# Fitting a nanobody to the sheet and helix of PduU

A binder at this site has to cover hydrophobic side chains on a β-sheet and a neighboring helix while satisfying the charges, hydroxyls and exposed backbone groups around them. Burying nonpolar surface generally helps, but taking water from a polar group is costly unless a new partner replaces it. The target is PduU, a shell protein of the bacterial propanediol utilization microcompartment.

Target sequence: MTTQHTTERMIQEYVPGKQVTLAHVIANPGKDLFKKLGLPDTISAIGILTITPSEASIIACDIATKSGAVKIGFLDRFTGAVVLTGDVSAIEYALSQVTRTLGEMMRFTACPITRT

Starting nanobody: EVQLLESGGGEVQPGGSLRLSCAASGSTSGSIAQSWYRQAPGKQREWVSTIILDIVILYAESVKGRFTISRDNAKNTLYLQMSSLRAEDTAVYYCARRPFGEDQSYGSRTYWGQGTLVTVKP

Here is the predicted structure of the unmutated complex.
């Protein structure tokens, strides 16, 4: 077993085109939205992510569902869009874990989580 | 079952504009995403634009700034306003709808229209 400890790079670079372009929470959405989607009244939040490259949306879903009690309502690897459902705190935490993990482990450019 | 019918295609000069429409009929409840795709002869179908939950709008990089997706909920109609058209925009354009709970685009049920041809020629 050989471990070599060297400092070979002094500048860390993000890979161009790797980014979370939207991370958004809809807290307590209106009843019209729930009716359109056929969701029970017990869901209190919807989370939305858009991610480039779009295939990374699958990784984001894995991170999000492992972070807490959220469910995948929509996943589209062509657009990089993910829609999650759950309560407000679970959605906020899941989005924070996705943006942190992609930023730290895969060198994505993160975006702030926005709310409505 | 939902049925989708595109219209508004035709021939146009480079730099011109067209507006495509996609009328939906039948059972349309539960749709989360509505999209435009296009397919040029001999090429794979290419994603163009999507509107999600009437809130999030996404565009392919090749059309950003030139195309605008919109909806008229009262008419249950999806639109694509195309401007600054180029020869590479020549394709059959398809609208698509994705129900909520369709968590995989590569294996999930997608409802497609029959397509409308757009030809950009000088």
């Amino acid at each position: 077993m050989t471990t070599q400890h060297t400092t070979e790079r002094m500048i860390q670079e993000y890979v161009p085109g790797k980014q979370v372009t939207l991370a958004h929470v809809i807290a307590n959405p209106g009843k019209d939205l729930f009716k359109k989607l056929g969701l029970p009244d017990t869901i209190s939040a919807i989370g939305i992510l858009t991610i480039t490259p779009s295939e990374a949306s699958i990784i984001a879903c894995d991170i999000a569902t492992k972070s807490g009690a959220v469910k995948i309502g929509f996943l589209d690897r062509f657009t990089g869009a993910v829609v999650l459902t759950g309560d407000v705190s679970a959605i906020e935490y899941a989005l924070s874990q996705v943006t942190r993990t992609l930023g730290e482990m895969m060198r994505f450019t993160a975006c702030p989580i926005t709310r409505t | 079952e939902v049925q989708l019918l595109e219209s508004g295609g035709g021939e146009v000069q480079p730099g011109g504009s067209l507006r495509l429409s996609c009328a939906a009929s039948g059972s349309t409840s539960g749709s989360i995403a509505q999209s435009w795709y296009r397919q040029a002869p001999g090429k794979q179908r290419e994603w163009v634009s999507t509107i999600i939950l009437d809130i999030v709008i996404l565009y392919a990089e090749s059309v950003k700034g030139r195309f605008t997706i919109s909806r008229d909920n009262a008419k249950n109609t999806l639109y694509l306003q195309m401007s600054s058209l180029r020869a590479e925009d020549t394709a059959v354009y398809y609208c698509a709808r994705r129900p909520f709970g369709e968590d995989q685009s590569y294996g999930s049920r997608t409802y497609w229209g029959q397509g409308t041809l757009v030809t950009v020629k000088p």

All structures and binding outcomes here are computed predictions, and none is measured in an assay. Numbering is sequential along each chain and follows no antibody scheme. Each variant is made from the current lead, initially the starting nanobody, and every replacement is in the binder.

## CDR3 along the target strand

In the R98G variant, predicted recognition of the target is far poorer than in the current lead. The binder's R98, in CDR3, rests against target F74, hydrogen-bonds to the backbone of target L75 and forms a salt bridge with target D76. With glycine, the complex cannot be modelled reliably. The likely cause is the loss of a side chain that serves both the nonpolar and the polar groups of this strand.

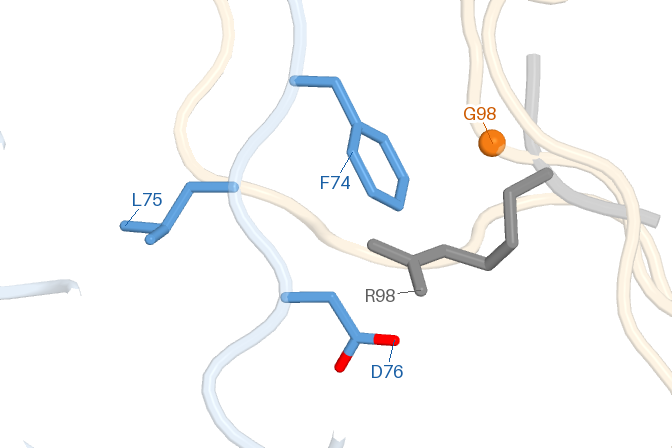
R98G beside target F74, L75 and D76, with the old side chain in gray, the new in orange and target residues in blue. In every panel, a dashed line is a polar contact in that particular model; the description keeps to bonds found in a majority of the models.

The G101N variant, modelled in complex with the target, is seemingly no different as a binder. Either residue at this CDR3 position hydrogen-bonds to target G73 through backbone atoms alone, which may explain the tolerance. Binder Q104 gains a contact with target I72 to no evident benefit, and the lead keeps glycine.

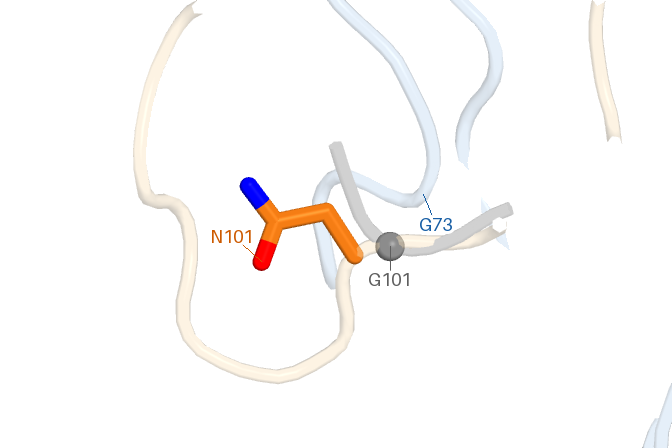
G101N next to target G73.

## CDR1 and CDR2 over the hydrophobic patch

I55N is predicted to be unfavorable for binding. The binder's I55, in CDR2, only grazes target I26, whereas asparagine sits against it more fully. The contacts do not explain the decline, and the replacement is dropped.

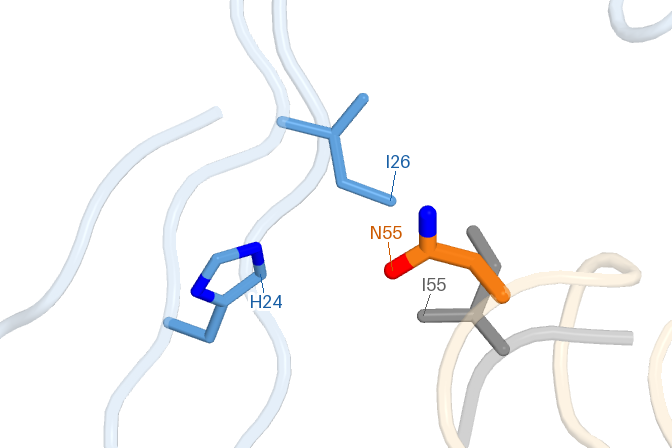
I55N with target H24 and I26.

With L53N, computed recognition falls far below that of the current lead. This CDR2 leucine lies against target L37, I48 and V83, bridging helix and sheet, and the variant has no dependable bound arrangement. An amide is probably a poor substitute among aliphatic side chains that offer it no hydrogen bonds.

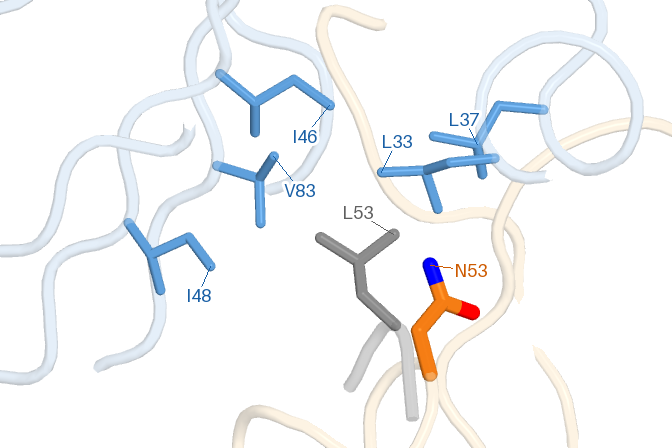
L53N laid onto the earlier design's pose, among target L33, L37, I46, I48 and V83.

Modelled with the target, the I32V variant seems to bind about as well as the current lead. In CDR1, isoleucine reaches target L37, F74 and V83, while the shorter valine retains only F74. A hydrophobic contact with that ring may be enough here. The lead is unchanged.

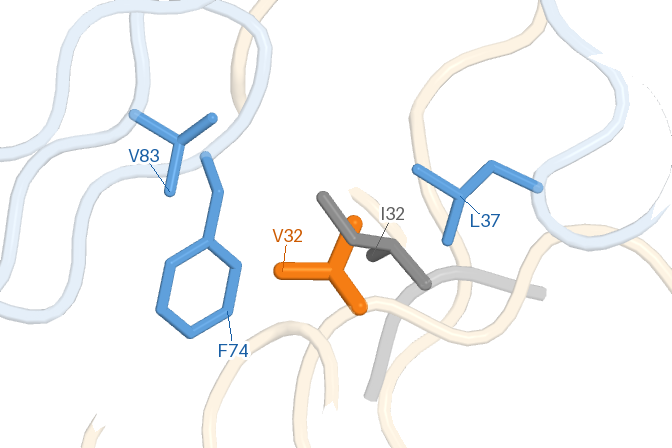
I32V with target L37, F74 and V83.

## The flanks of the patch

L58F has essentially no predicted effect on binding. The CDR2 leucine touches target T50, and phenylalanine extends to target T79 and A81 as well. The nanobody shifts, bringing its W47 against target F78 and its I52 against target F74, while its V56 leaves target I48. These gains and losses may offset one another, and the replacement is not kept.

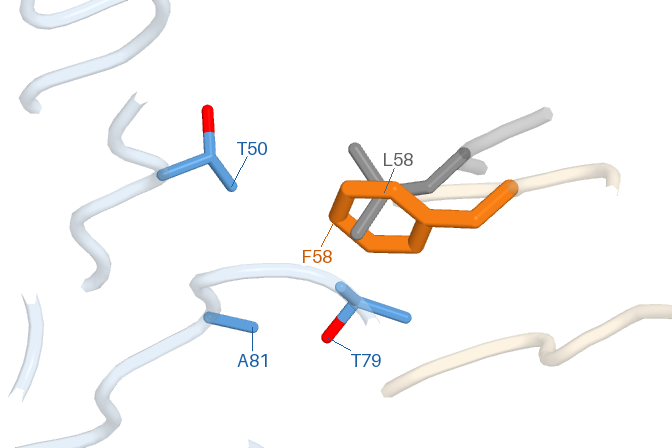
L58F with target T50, T79 and A81.

In the F100M variant, predicted recognition roughly equals that of the current lead. Methionine preserves the CDR3 ring's contacts with target L39, G73 and T85 and adds target L37. Elsewhere, binder L58 meets target T79 and binder V56 loses target I48. A flexible nonpolar chain apparently serves as well as a ring, and phenylalanine stays.

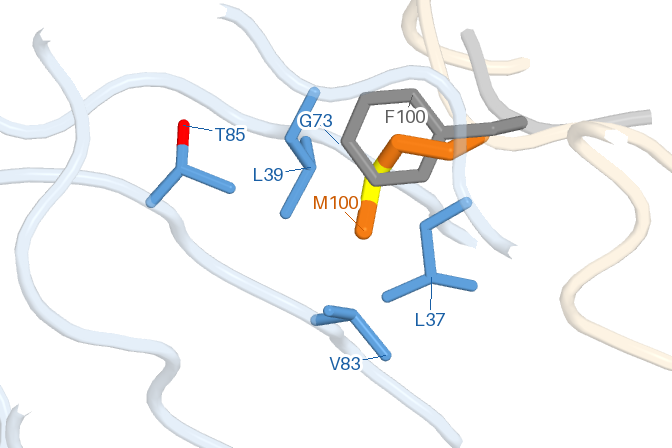
F100M among target L37, L39, G73, V83 and T85.

The L58Y variant, modelled in the complex, appears to be a stronger binder and becomes the current lead. Where leucine meets only target T50, tyrosine covers target T50, T79 and A81 and hydrogen-bonds to that same T50. Binder W47 and I52 gain contacts with target F78 and F74, respectively. Phenylalanine makes similar packing contacts without a predicted gain, so the hydroxyl probably makes the difference, perhaps by pairing with the threonine while letting binder V56 stay on target I48.

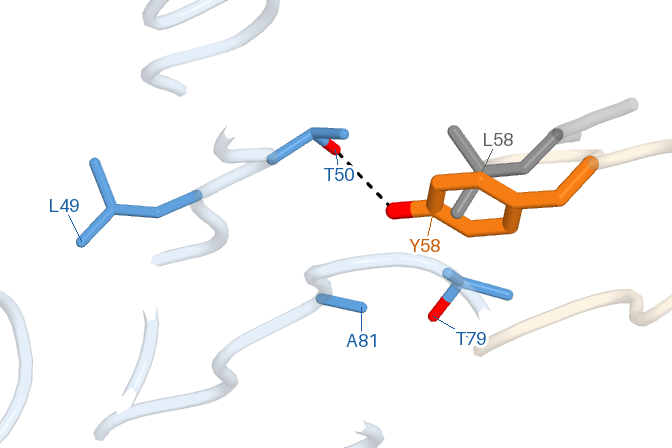
L58Y with target L49, T50, T79 and A81.

## The helix and the adjoining sheet

S31I is predicted to be favorable and is carried forward. At this CDR1 position, serine and isoleucine alike make only glancing contact with target K36 and L37, so the contacts leave the improvement unexplained.

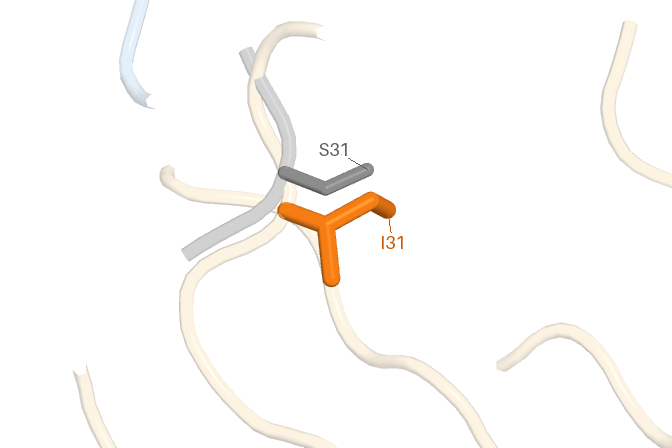
S31I, with no target residue near enough to be drawn.

When F100M is made in the lead carrying Y58 and I31, computed recognition is again about equal. Methionine once more adds target L37 to the contacts that phenylalanine makes with target L39, G73 and T85. The same result in two backgrounds suggests that aromaticity is dispensable here. The lead retains F100.

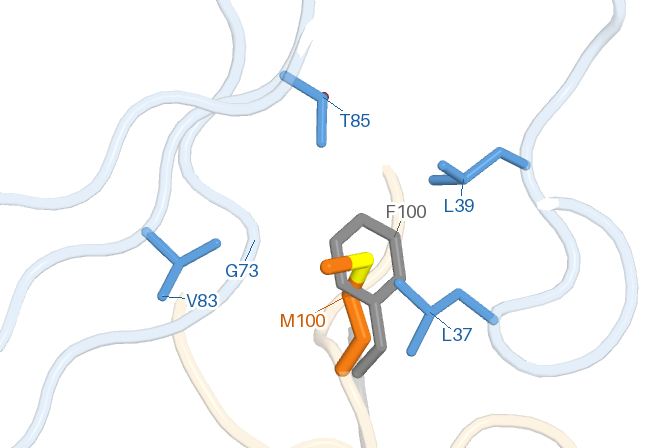
F100M with target L37, L39, G73, V83 and T85 around it.

The variant combining G30R, I52L and G101N is seemingly a stronger binder in the model, and all three replacements enter the current lead. In CDR1, R30 keeps glycine's main-chain hydrogen bond with target K36, and also lies against target L37 and hydrogen-bonds to its backbone. Arginine suits such a spot in principle, having a nonpolar stem and a tip that donates hydrogen bonds.

In CDR2, L52 keeps isoleucine's contact with target F74 and also reaches target V83. Binder N101 preserves the backbone bond to target G73. G101N alone is neutral in the starting design, which hints at the other two replacements, but neither can be credited individually.

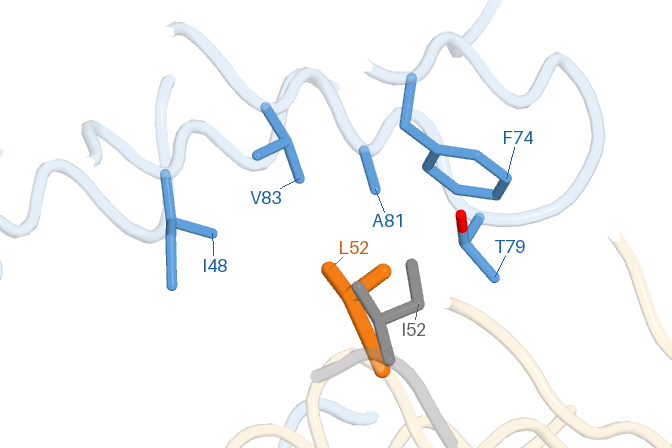
I52L among target I48, F74, T79, A81 and V83.

## CDR2 and the target's N-terminal strand

Y58S is predicted to be strongly unfavorable. In the current lead, binder Y58 touches target Q12 as well as T50, T79 and A81, and retains its hydrogen bond to target T50. Serine merely brushes target T79. The binder also loses the backbone hydrogen bonds from its D54 to target R9 and from its I55 to target M10, along with the packing of its V56 on M10. A hydroxyl on so short a side chain seems insufficient, and the ring may help seat CDR2 against the N-terminal strand.

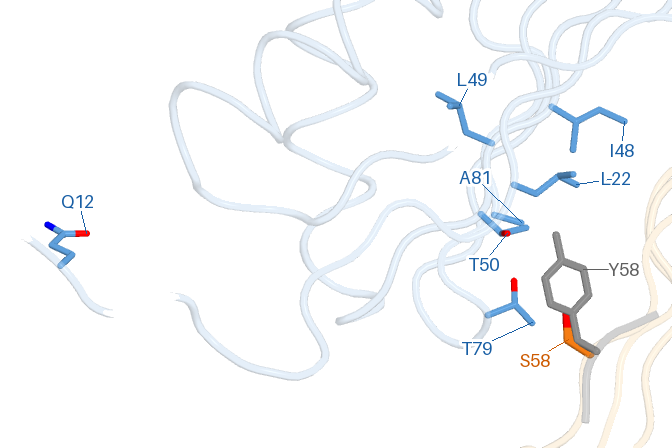
Y58S with target Q12, L22, I48, T50, T79 and A81.

In the Y58L variant, predicted recognition is far poorer than in the current lead. Of tyrosine's partners, the restored leucine keeps only target T50, without the hydrogen bond. Binder W47, V56 and Y59 lose their respective contacts with target F78, M10 and I11. Nonpolar bulk alone apparently cannot support this neighborhood.

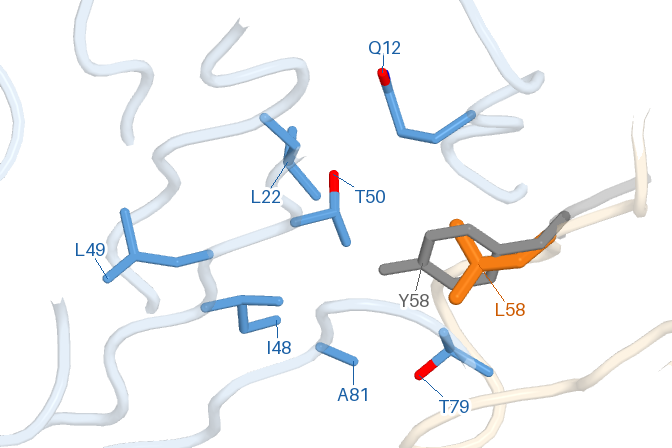
Y58L near target Q12, L22, I48, T50, T79 and A81.

## Around target F74 and across CDR2

Modelled with the target, L52H appears to be a much weaker binder. The binder's L52 sits against target F74 and V83, and with histidine no trustworthy placement of the nanobody emerges. The rigid, polar imidazole probably fits this hydrophobic surface poorly in both shape and chemistry.

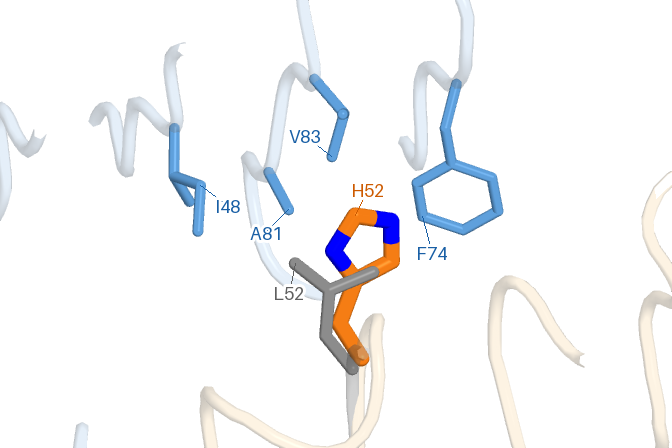
L52H laid onto the earlier design's pose, with target I48, F74, A81 and V83.

Together, S29Q, A33V and I55W are predicted to be unfavorable. In CDR1, Q29 stays at the fringe of target K36, as serine does, and V33 retains alanine's contact with target F74. In CDR2, W55 keeps the backbone bond with target M10 and spreads over target R9, M10, H24 and I48. Binder I32, however, loses target V83. Crowding by the neighboring valine is one possible cause, but no replacement is isolated, and tryptophan's added contacts cannot be read as a gain.

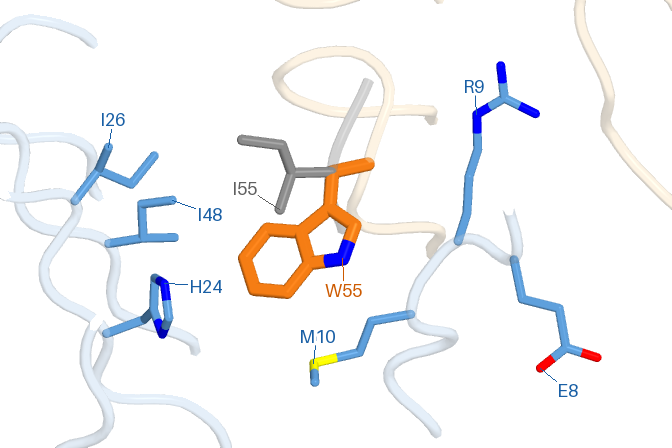
I55W with target E8, R9, M10, H24, I26 and I48.

With Y58K, computed recognition is poorer than in the current lead. Lysine still lies against target T50 and T79, but gives up the hydrogen bond and target Q12 and A81. Binder D54, I55 and V56 lose the same links to target R9 and M10 as with serine, while binder Y106 gains target I72. The predicted penalty is smaller than for serine or leucine, possibly because the long chain preserves part of tyrosine's reach.

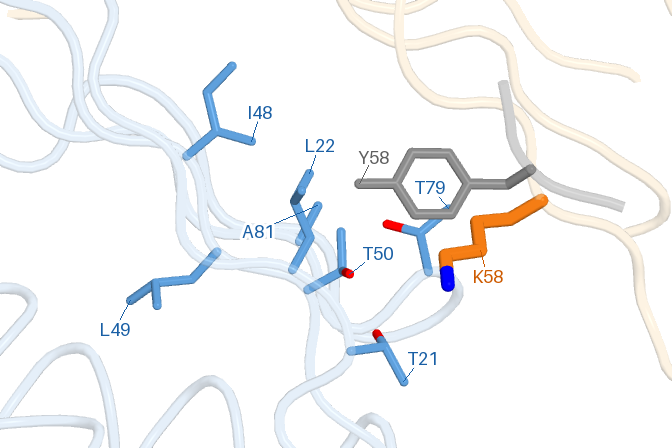
Y58K with target T21, L22, I48, T50, T79 and A81.

The A33M variant, modelled in complex, seems a far weaker binder. Methionine touches target F74 as alanine does, but the nanobody moves. Its R30 loses the backbone bond with target K36, and its I32 leaves target L37 and V83. There is probably too little room over the ring for a long side chain, which would then push CDR1 away.

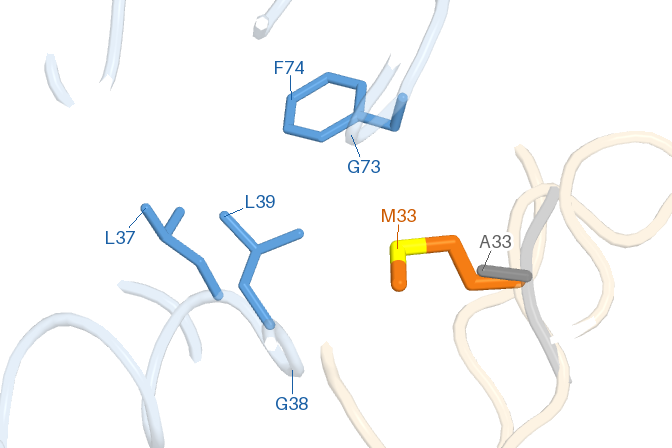
A33M with the old binder laid onto the new pose, beside target L37, G38, L39, G73 and F74.

The combination of Y58F, Y59W and E102R is predicted to be strongly unfavorable. Binder F58 keeps target T50 and T79 but lacks tyrosine's hydrogen bond and its contacts with target Q12 and A81. The adjacent Y59 rests on target I11 and pairs its backbone with target Q12, whereas W59 only skims target I11, Q12 and E13.

In CDR3, binder E102 is loosely near target L39, P40 and K71 to G73, and R102 is similarly marginal beside target G38. Binder R98 gains packing against target D76, while binder V56 and K64 lose target Q12 and E13, respectively. Disturbed strand pairing is a plausible cause, though the loss cannot be assigned to one replacement.

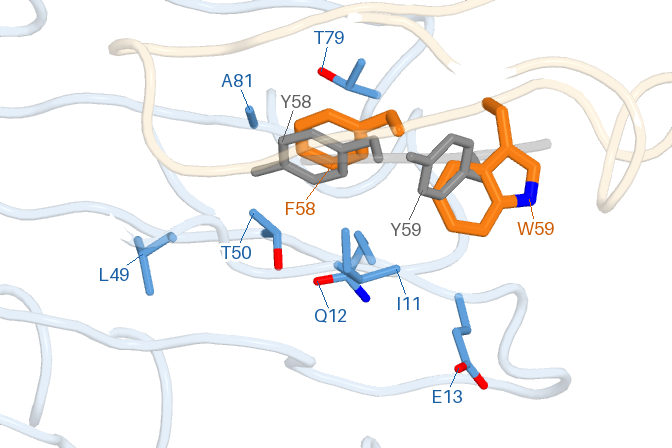
Y58F and Y59W with target I11, Q12, E13, T50, T79 and A81.

## The interface as a whole

The best design carries G30R, S31I, I52L, L58Y and G101N. It is predicted to bind far better than the starting nanobody, and its interface is modelled with confidence.

Final sequence: EVQLLESGGGEVQPGGSLRLSCAASGSTSRIIAQSWYRQAPGKQREWVSTILLDIVIYYAESVKGRFTISRDNAKNTLYLQMSSLRAEDTAVYYCARRPFNEDQSYGSRTYWGQGTLVTVKP

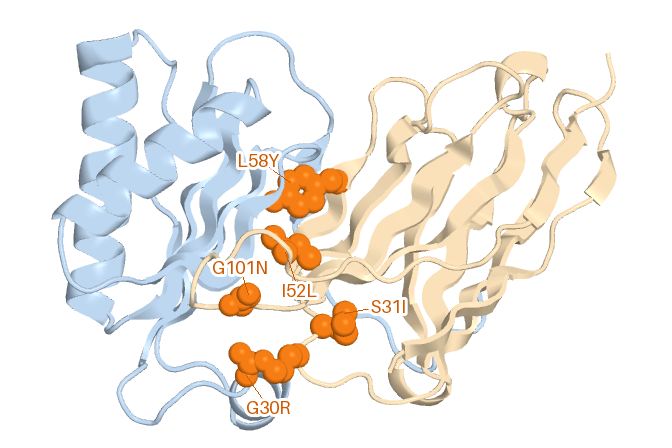
The final complex, with the target in pale blue, the binder in pale orange and side chains that differ from the start as orange spheres.

The predictions favor a nonpolar center over target L37, I48, F74 and V83, supplied by leucines at binder positions 52 and 53, isoleucine or valine at 32, and a small alanine at 33. Beside this center they favor tyrosine at binder position 58, the only residue tried there that both covers target T79 and A81 and hydrogen-bonds to target T50. In the final model, the backbones of binder I55, I57 and Y59 also pair with the target strand at M10 and Q12.

In CDR3, the predictions favor keeping arginine at 98 opposite target D76, and they accept phenylalanine or methionine at 100 and glycine or asparagine at 101. Binder I31 is favored for reasons that remain unclear, and the gain with R30 and L52 is supported only in combination with N101.

The models argue against polar residues at binder positions 52 and 53, asparagine at 55, a long side chain at 33, and giving up Y58 or R98. Added contact alone is a poor guide: the predictions favor additions that leave the existing packing and backbone hydrogen bonds in place.